A phenylalanine on one of the target's helices offers its ring to a cluster of nanobody side chains. The target is an HPr-rel-A system PqqD family protein from Sphingomonadales, and the nanobody is a 113-residue VHH. All structures and binding effects here are inferred by computation, not observed.

Target sequence: MIQKYRAAPKDDLIWHDLDSMTLIFHRPSGITHMLADPVPAIIEVMEDAPLSAAEIASRLTASFDVEAGADSENIVLARMEELLALGLVSRVSG

Starting nanobody: DVQLVESGGGLVQPGGSLRLSCAASESIFAFNTMAWYRQGPGEQRELVAVISFAGRTSYADSVKGRFTISRDNAKNMVYLLMSNLRPEDTAVYYCNRRGLEPWGQGTQVTVSS

Structure prediction before any mutation:
Amino acid sequence: MIQKYRAAPKDDLIWHDLDSMTLIFHRPSGITHMLADPVPAIIEVMEDAPLSAAEIASRLTASFDVEAGADSENIVLARMEELLALGLVSRVSG
Amino acid sequence: DVQLVESGGGLVQPGGSLRLSCAASESIFAFNTMAWYRQGPGEQRELVAVISFAGRTSYADSVKGRFTISRDNAKNMVYLLMSNLRPEDTAVYYCNRRGLEPWGQGTQVTVSS
């Protein structure tokens, strides 16, 4: 079984872009998270959909006419553990 | 070599419009939130507008309602449409991945009657 993930619902997140960093306020937890690129892009492309790391990587690379590969998938996997720990992403029924 | 090339600046009268363009190498552009900055004479560079990878935008209060940032990810391009320009908008305008090297040469916008 391929592990899938889901971002926090879009309506639960309030976004502020700063110089070099993006702030995300998570309404249910009341916590503001300070995140650097590419982490905010990962959350944005998930759009509340249940996706594998490969599917997320595919969405990240789609607009650049470049097929997702092991490098982009590894970037997603590495950042996924941080997002899980912050509660901004959850594992889908495992 | 990594490049950022800003263009589209010029001399314009108050109330006028300009469209700035920014060509960025893929390594600068991919997955990054992009921004326009400006620097007036003797001033610090200030953030003007931001656009996320997925197209979410934000603006400095001084330009809200007058400026529009956009991006074309397929072409690695960022744009700034400036309307109802004022003398205080006079500056060198830079596009960048939120304050990180490298910086381009910028494009001069001069608003003068």
């Amino acid at each position: 079984m391929i592990q899938k993930y889901r971002a926090a619902p879009k309506d639960d997140l309030i976004w502020h872009d700063l110089d070099s960093m993006t702030l995300i306020f998570h309404r249910p937890s009341g916590i503001t998270h300070m995140l650097a690129d590419p982490v905010p892009a990962i959350i944005e492309v998930m759009e509340d959909a249940p996706l594998s790391a490969a599917e997320i990587a595919s969405r990240l690379t789609a607009s650049f006419d470049v097929e997702a590969g092991a490098d982009s998938e590894n970037i997603v996997l590495a950042r996924m553990e941080e997002l899980l720990a912050l509660g901004l992403v959850s594992r889908v029924s495992g | 070599d990594v490049q950022l090339v800003e263009s589209g600046g010029g001399l314009v009268q108050p109330g006028g419009s300009l469209r700035l363009s920014c060509a960025a190498s893929e390594s600068i552009f991919a997955f990054n939130t992009m921004a326009w900055y400006r620097q007036g004479p003797g001033e610090q560079r200030e953030l003007v507008a931001v656009i996320s990878f997925a197209g979410r935008t934000s603006y400095a209060d001084s330009v809200k309602g007058r400026f529009t940032i956009s991006r074309d990810n397929a072409k690695n391009m960022v744009y700034l449409l400036m309307s109802n320009l004022r003398p205080e908008d006079t500056a060198v305008y830079y596009c960048n991945r939120r304050g990180l090297e490298p910086w381009g040469q910028g494009t001069q916008v001069t608003v003068s009657s």

That phenylalanine is F64, and it forms a hydrophobic patch with L60 and A41. The binder's F29, A30 and F31 in CDR1 gather there, along with F53 in CDR2. The site also has an acidic side, where the target's D17, D37 and E44 meet the binder's R56 and R98. Numbering is sequential along each chain, with no antibody scheme. Every replacement is in the binder, and each variant is compared with the parent, the best design so far.

What are A30L and V50F likely to do to binding?

Result: Likely enhance it, so this variant becomes the parent. V50 touches only the target's D17, while the larger F50 also reaches L18, plausibly burying more of that strand. L30 rests against the target's F64, as alanine did. The binder's F31 trades F64 for P38, and its T33 loses a hydrogen bond to D37. Neither replacement can claim the gain alone.

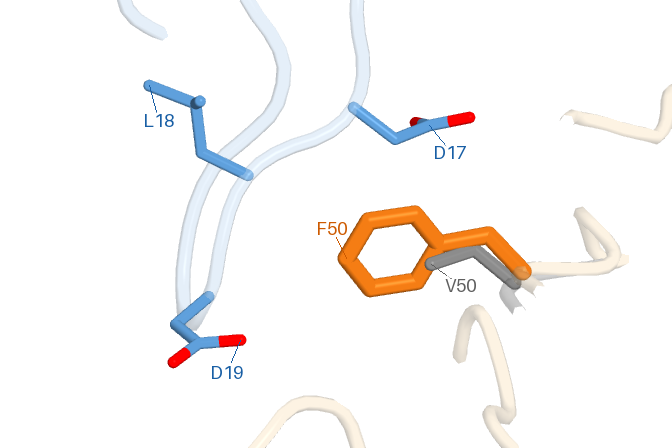
V50F beside the target's D17, L18 and D19, with the old side chain gray, the new one orange and target residues blue. These views use one predicted model apiece and draw its polar contacts as dashes; the text follows the consensus of the predictions, so the two can differ.

Is the L30S, F50V variant likely to gain or lose affinity?

Result: Likely to lose affinity, and the parent stays. The small, polar S30 lets go of the target's F64, and V50 no longer reaches L18. The binder's R98 also loses its backbone hydrogen bond to S20. Less nonpolar packing is a reasonable explanation.

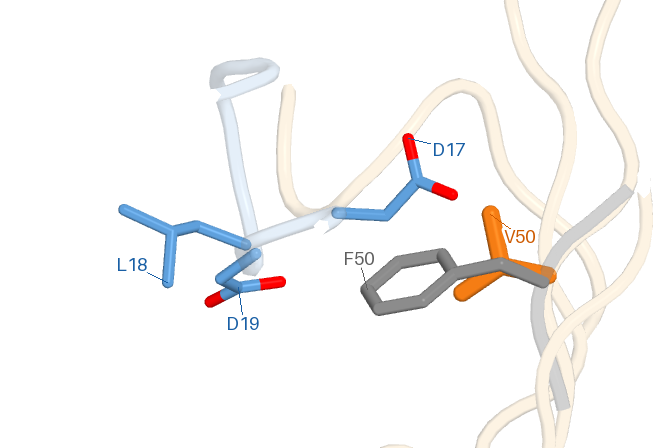
F50V beside the target's D17, L18 and D19.

How would you characterise the outcome of R56K with G99R?

Result: Severely impaired binding is predicted. In the parent, R56 lies against the target's W15 and forms salt bridges with D17 and E44, while G99 only grazes D19. The variant cannot be placed reliably, so its contacts are unknown. Lysine may be unable to span both acids as arginine's broad tip does, or position 99 may lack room.

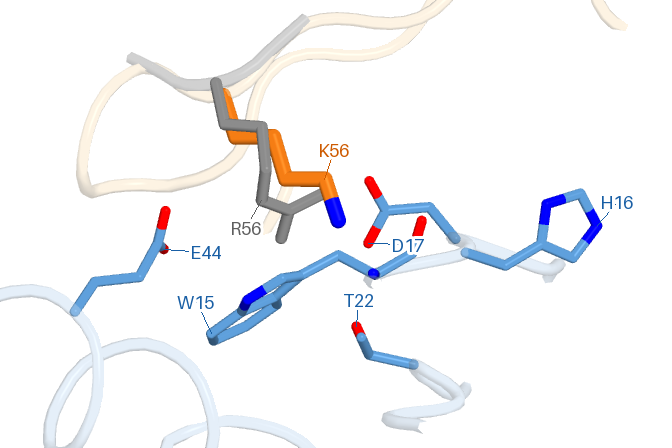
R56K laid onto the parent's pose, near the target's W15, D17 and E44.

Would you keep the A54R, L100M variant or drop it?

Result: Drop it; predicted binding suffers badly. The parent's A54 sits against the target's E44, and L100 just brushes S20. An arginine beside a glutamate sounds attractive, but no convincing complex emerges. Crowding at position 54 is one possibility, though the methionine cannot be cleared.

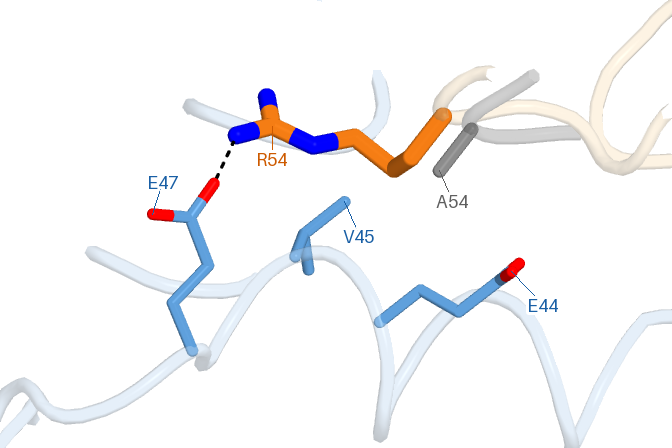
A54R beside the target's E44, V45 and E47.

Should we expect the F29Y, T33F variant to keep, gain or lose binding?

Result: It is likely to lose a great deal. The parent's F29 leans on the target's F64, and T33 has a backbone hydrogen bond with D37. The variant has no dependable placement. A bulky ring at 33 could disturb that close approach, or the new hydroxyl at 29 could suit the hydrophobic patch poorly.

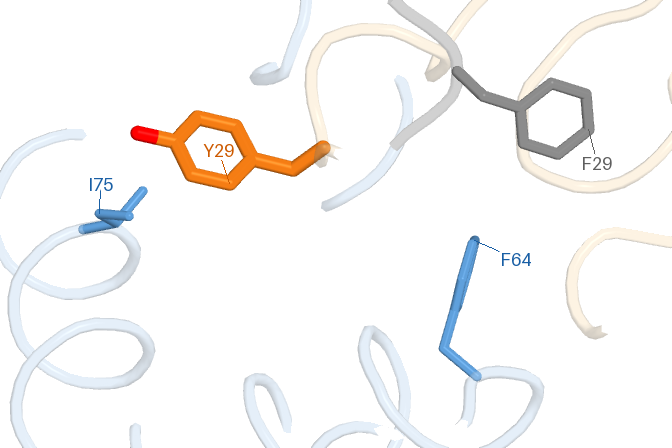
F29Y laid onto the parent's pose, near the target's F64 and I75.

Do E26Y and L30A undermine what the parent already does well?

Result: No, they are predicted to build on it. E26 scarcely reaches the target's V66, whereas Y26 settles against F64, and an aromatic ring probably suits this nonpolar surface better than a charge. A30 still touches F64, although the binder's F31 loses P38. The new parent differs from the start by E26Y and V50F.

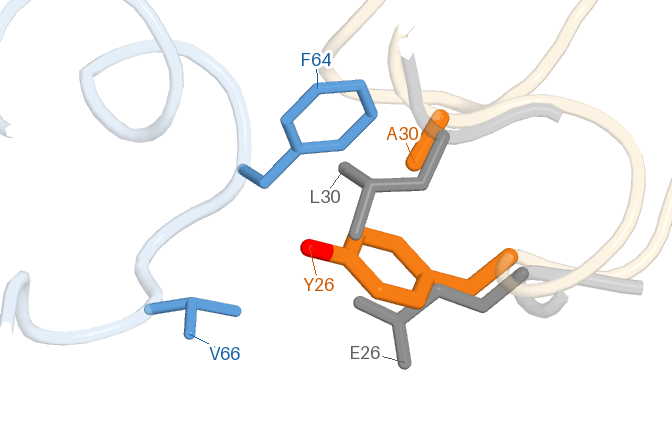
E26Y and L30A beside the target's F64 and V66.

What are F31Y and F53Y likely to do to binding?

Result: Likely diminish it sharply. Y31 keeps the target's L60 but exchanges F64 for P38 and T61. Y53 retains A41, L60 and F64 and adds a hydrogen bond to the L60 backbone. These contacts don't explain so large a loss, although burying a hydroxyl can cost more than its new bond repays.

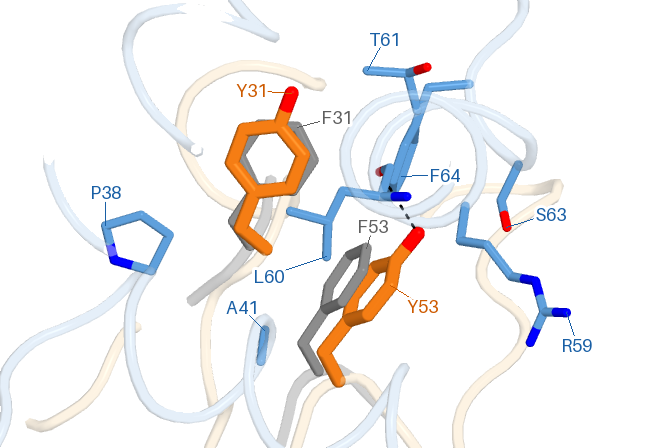
F31Y and F53Y among the target's P38, A41, L60, T61 and F64.

Is affinity likely to rise or fall with S52R and G99K?

Result: Likely to fall steeply. The parent's S52 hydrogen-bonds to the target's E44, and G99 hardly meets D19. With long, positive side chains at both positions, no trustworthy binding mode appears. Fit may matter more here than matching the target's charge.

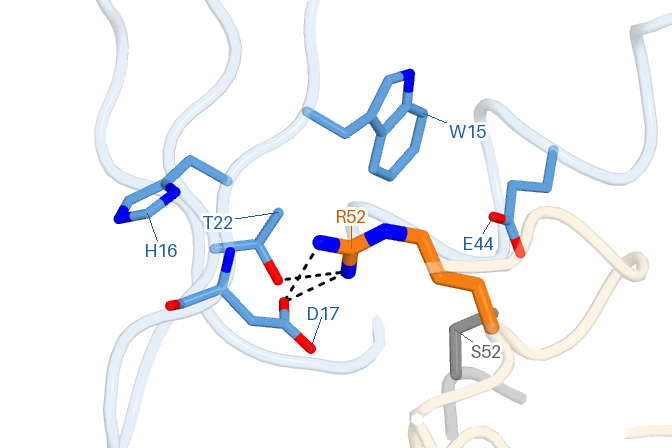
S52R near the target's W15, D17, T22 and E44.

How would you describe binding after Y26E and F31Y?

Result: Impaired, according to the prediction. Y26's packing on the target's F64 gives way to a glutamate that only skims F64 and V66. Y31 keeps L60 and F64 and adds P38, while the binder's F53 picks up V45. Losing the ring at 26 may outweigh those additions.

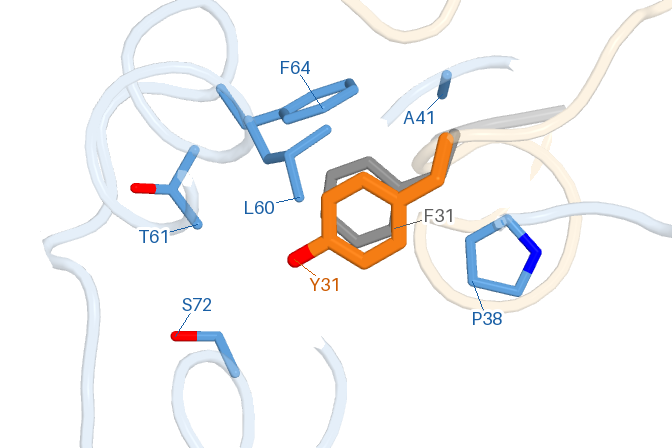
F31Y among the target's P38, L60, F64 and S72.

Is the N32S, F50V variant one to keep or drop?

Result: Drop it; modelled binding is much weaker. N32 rests on the target's D37, which the shorter serine hardly reaches, and V50 again gives up L18. The binder's A30 also leaves F64. Gains elsewhere, with the target's P38, V45 and S63, apparently fail to compensate.

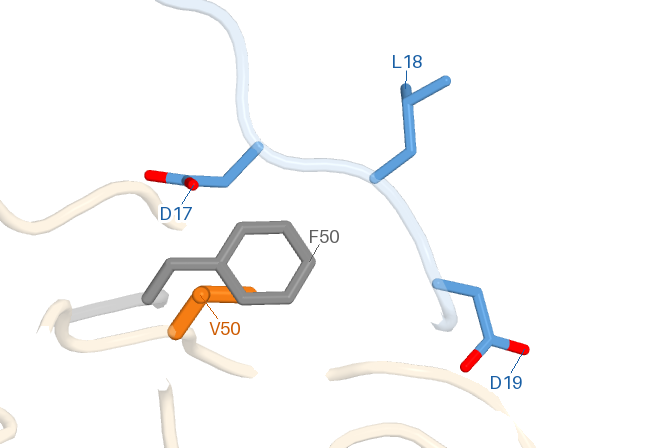
F50V against the target's D17, L18 and D19.

Is the F29D, S52N variant expected to keep, gain or lose binding?

Result: A large loss is expected. The parent's F29 touches the target's F64 and its S52 bonds to E44, but the variant finds no clear position. Aspartate would put a charge against a hydrophobic ring, and asparagine may not reproduce serine's hydrogen-bond geometry. Either could be responsible.

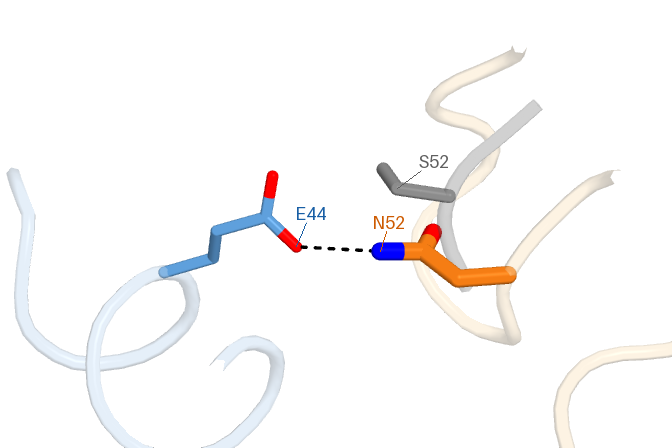
S52N beside the target's E44.

Do S52Q and F53Y undercut the parent's strengths?

Result: Yes, and the predicted damage is severe. The parent uses S52 to bond with the target's E44 and F53 to cover A41, L60 and F64. The variant's placement is too uncertain to read. Every larger residue tried at 52 has accompanied a steep loss, as has Y53, though always with a second replacement.

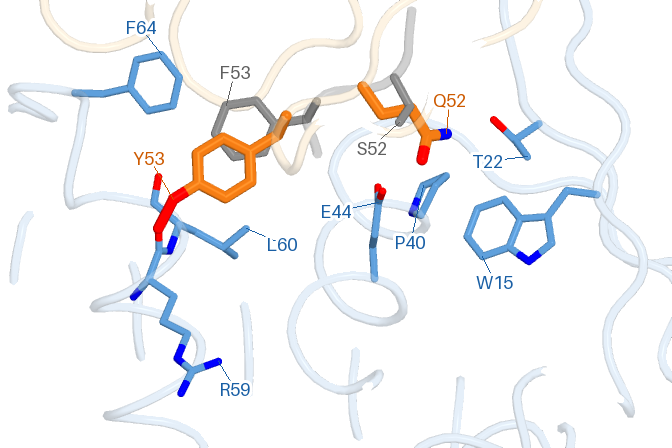
S52Q and F53Y near the target's W15, E44, L60 and F64.

What is the likely effect of Y26E and N32G on binding?

Result: It is likely to be greatly diminished. The replacements remove the side chains resting on the target's F64 and D37, and no reliable complex is found. Glycine may also make CDR1 floppier, compounding the lost packing.

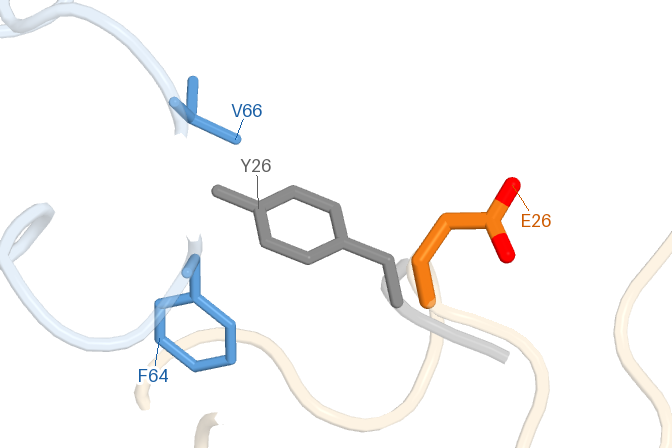
Y26E laid onto the parent's pose, near the target's F64 and V66.

Is the F31Y, R98Q variant likely to gain or lose affinity?

Result: Likely to lose affinity. R98, in CDR3, forms salt bridges with the target's D17 and D37 and hydrogen bonds with T22 and the backbones of L18, S20 and M21. Neutral Q98 manages only a hydrogen bond to S20. The binder shifts, so that its Y26, F29 and A30 all leave F64. Y31 leaves it too, keeping L60, adding P38, V66 and I75, and bonding to S72. The arginine may help fix the binder's orientation.

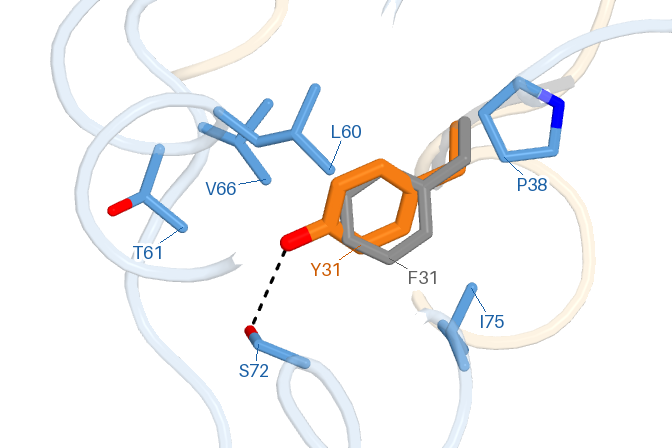
F31Y near the target's P38, L60, V66, S72 and I75, with the parent laid onto the variant's pose.

How would you characterise the outcome of F31Y with R98Y?

Result: Impaired binding is predicted. Y98 merely rests on the target's S20, with none of arginine's polar network. The binder shifts again and CDR1 comes away from F64, with Y31 lying among P38, L60, V66, S72 and I75. Bulk seems a poor substitute for positive charge between the target's aspartates.

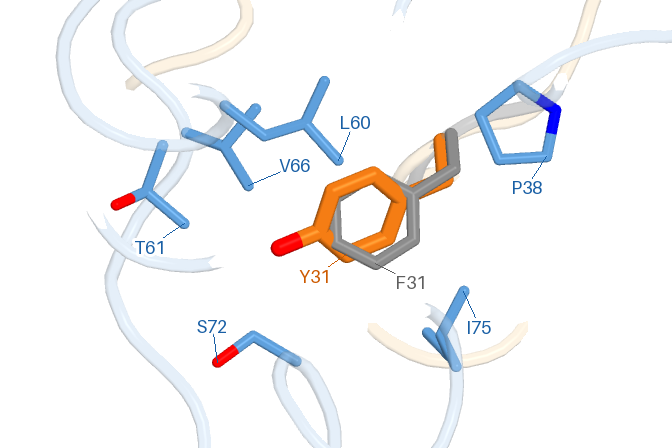
F31Y among the target's P38, L60, V66, S72 and I75, with the parent overlaid on the variant's pose.

Would you keep the F29L, F31Y variant or drop it?

Result: Keep it; predicted binding improves, making this the parent. L29 preserves phenylalanine's contact with the target's F64. Y31 keeps L60 and swaps F64 for P38 and I75. The binder's A30 loses F64, but its F53 gains V45 and its framework N73 hydrogen-bonds to S63. Y31 has so far appeared only in losing variants, so its company seems to matter. The smaller L29 may make room for it, or its earlier partners may have caused those losses.

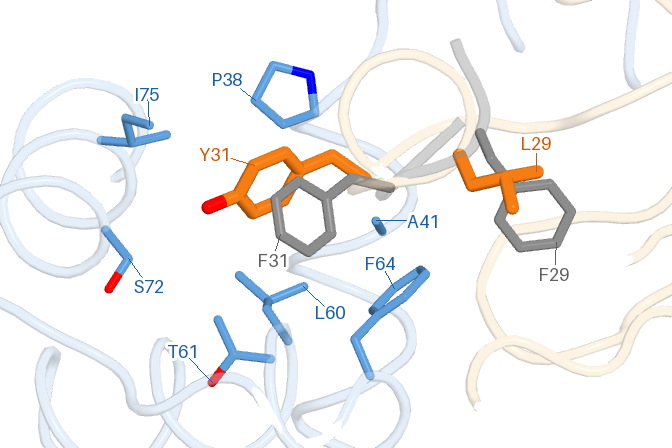
F29L and F31Y among the target's P38, L60, F64 and I75.

Do Y26F and Y31R undermine what the parent does well?

Result: Yes, they are predicted to undermine it badly. The parent's Y26 covers the target's F64 and V66, and Y31 sits among P38, L60 and I75. The variant yields no credible arrangement. A charged arginine in that nonpolar pocket is the likelier culprit on chemical grounds, but Y26F is untested alone.

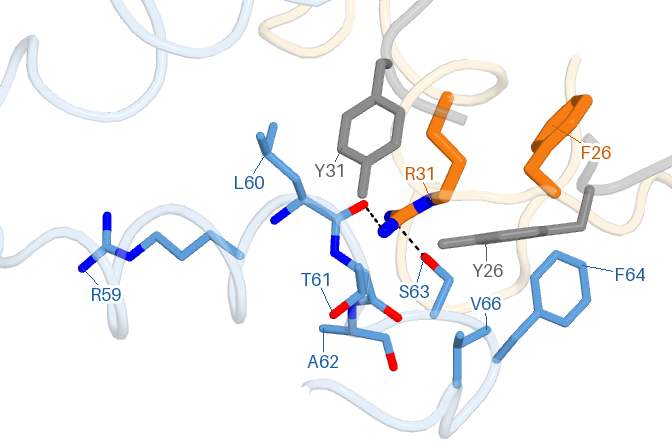
Y26F and Y31R near the target's L60, T61, F64 and V66.

The best design overall carries E26Y, F29L, F31Y and V50F. It is predicted to bind far better than the starting nanobody, and its interface is modelled with confidence.

Final nanobody: DVQLVESGGGLVQPGGSLRLSCAASYSILAYNTMAWYRQGPGEQRELVAFISFAGRTSYADSVKGRFTISRDNAKNMVYLLMSNLRPEDTAVYYCNRRGLEPWGQGTQVTVSS

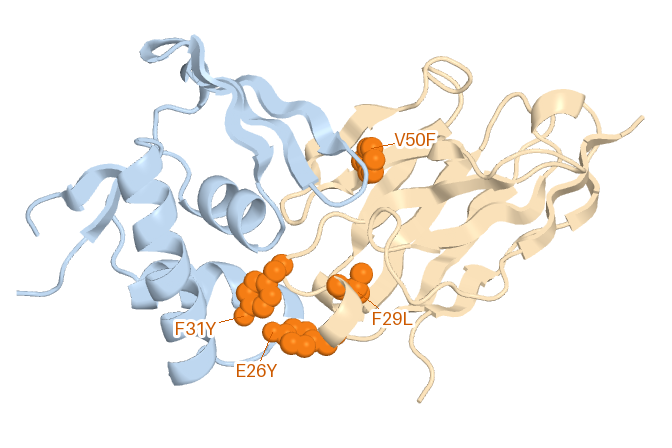
The final complex, with the target pale blue, the binder pale orange and the side chains changed by E26Y, F29L, F31Y and V50F as orange spheres.

So what does this target want? Around its F64 and L60, the predictions favor uncharged, largely hydrophobic binder side chains: tyrosine at 26, leucine at 29 together with tyrosine at 31, and phenylalanine at 53. The framework's N73 and A74 add hydrogen bonds to the target's S63.

On the acidic side, they favor arginines at binder positions 56 and 98, each spanning target carboxylates, and phenylalanine at 50 over D17 and L18. The binder's small S52 and A54 fit against E44, its N32 and T33 meet D37, and its Y37 bonds to D19.

The predictions disfavor variants that bring charge to binder positions 26, 29 or 31, enlarge 33, 52, 54 or 99, shrink 32 or 50, add a hydroxyl at 53, or replace either arginine. Because the replacements come in pairs, each warning is an inference. Even on this acidic surface, every variant that adds positive charge is predicted to fare much worse, so the better bet is to preserve the existing salt bridges and refine the packing around them.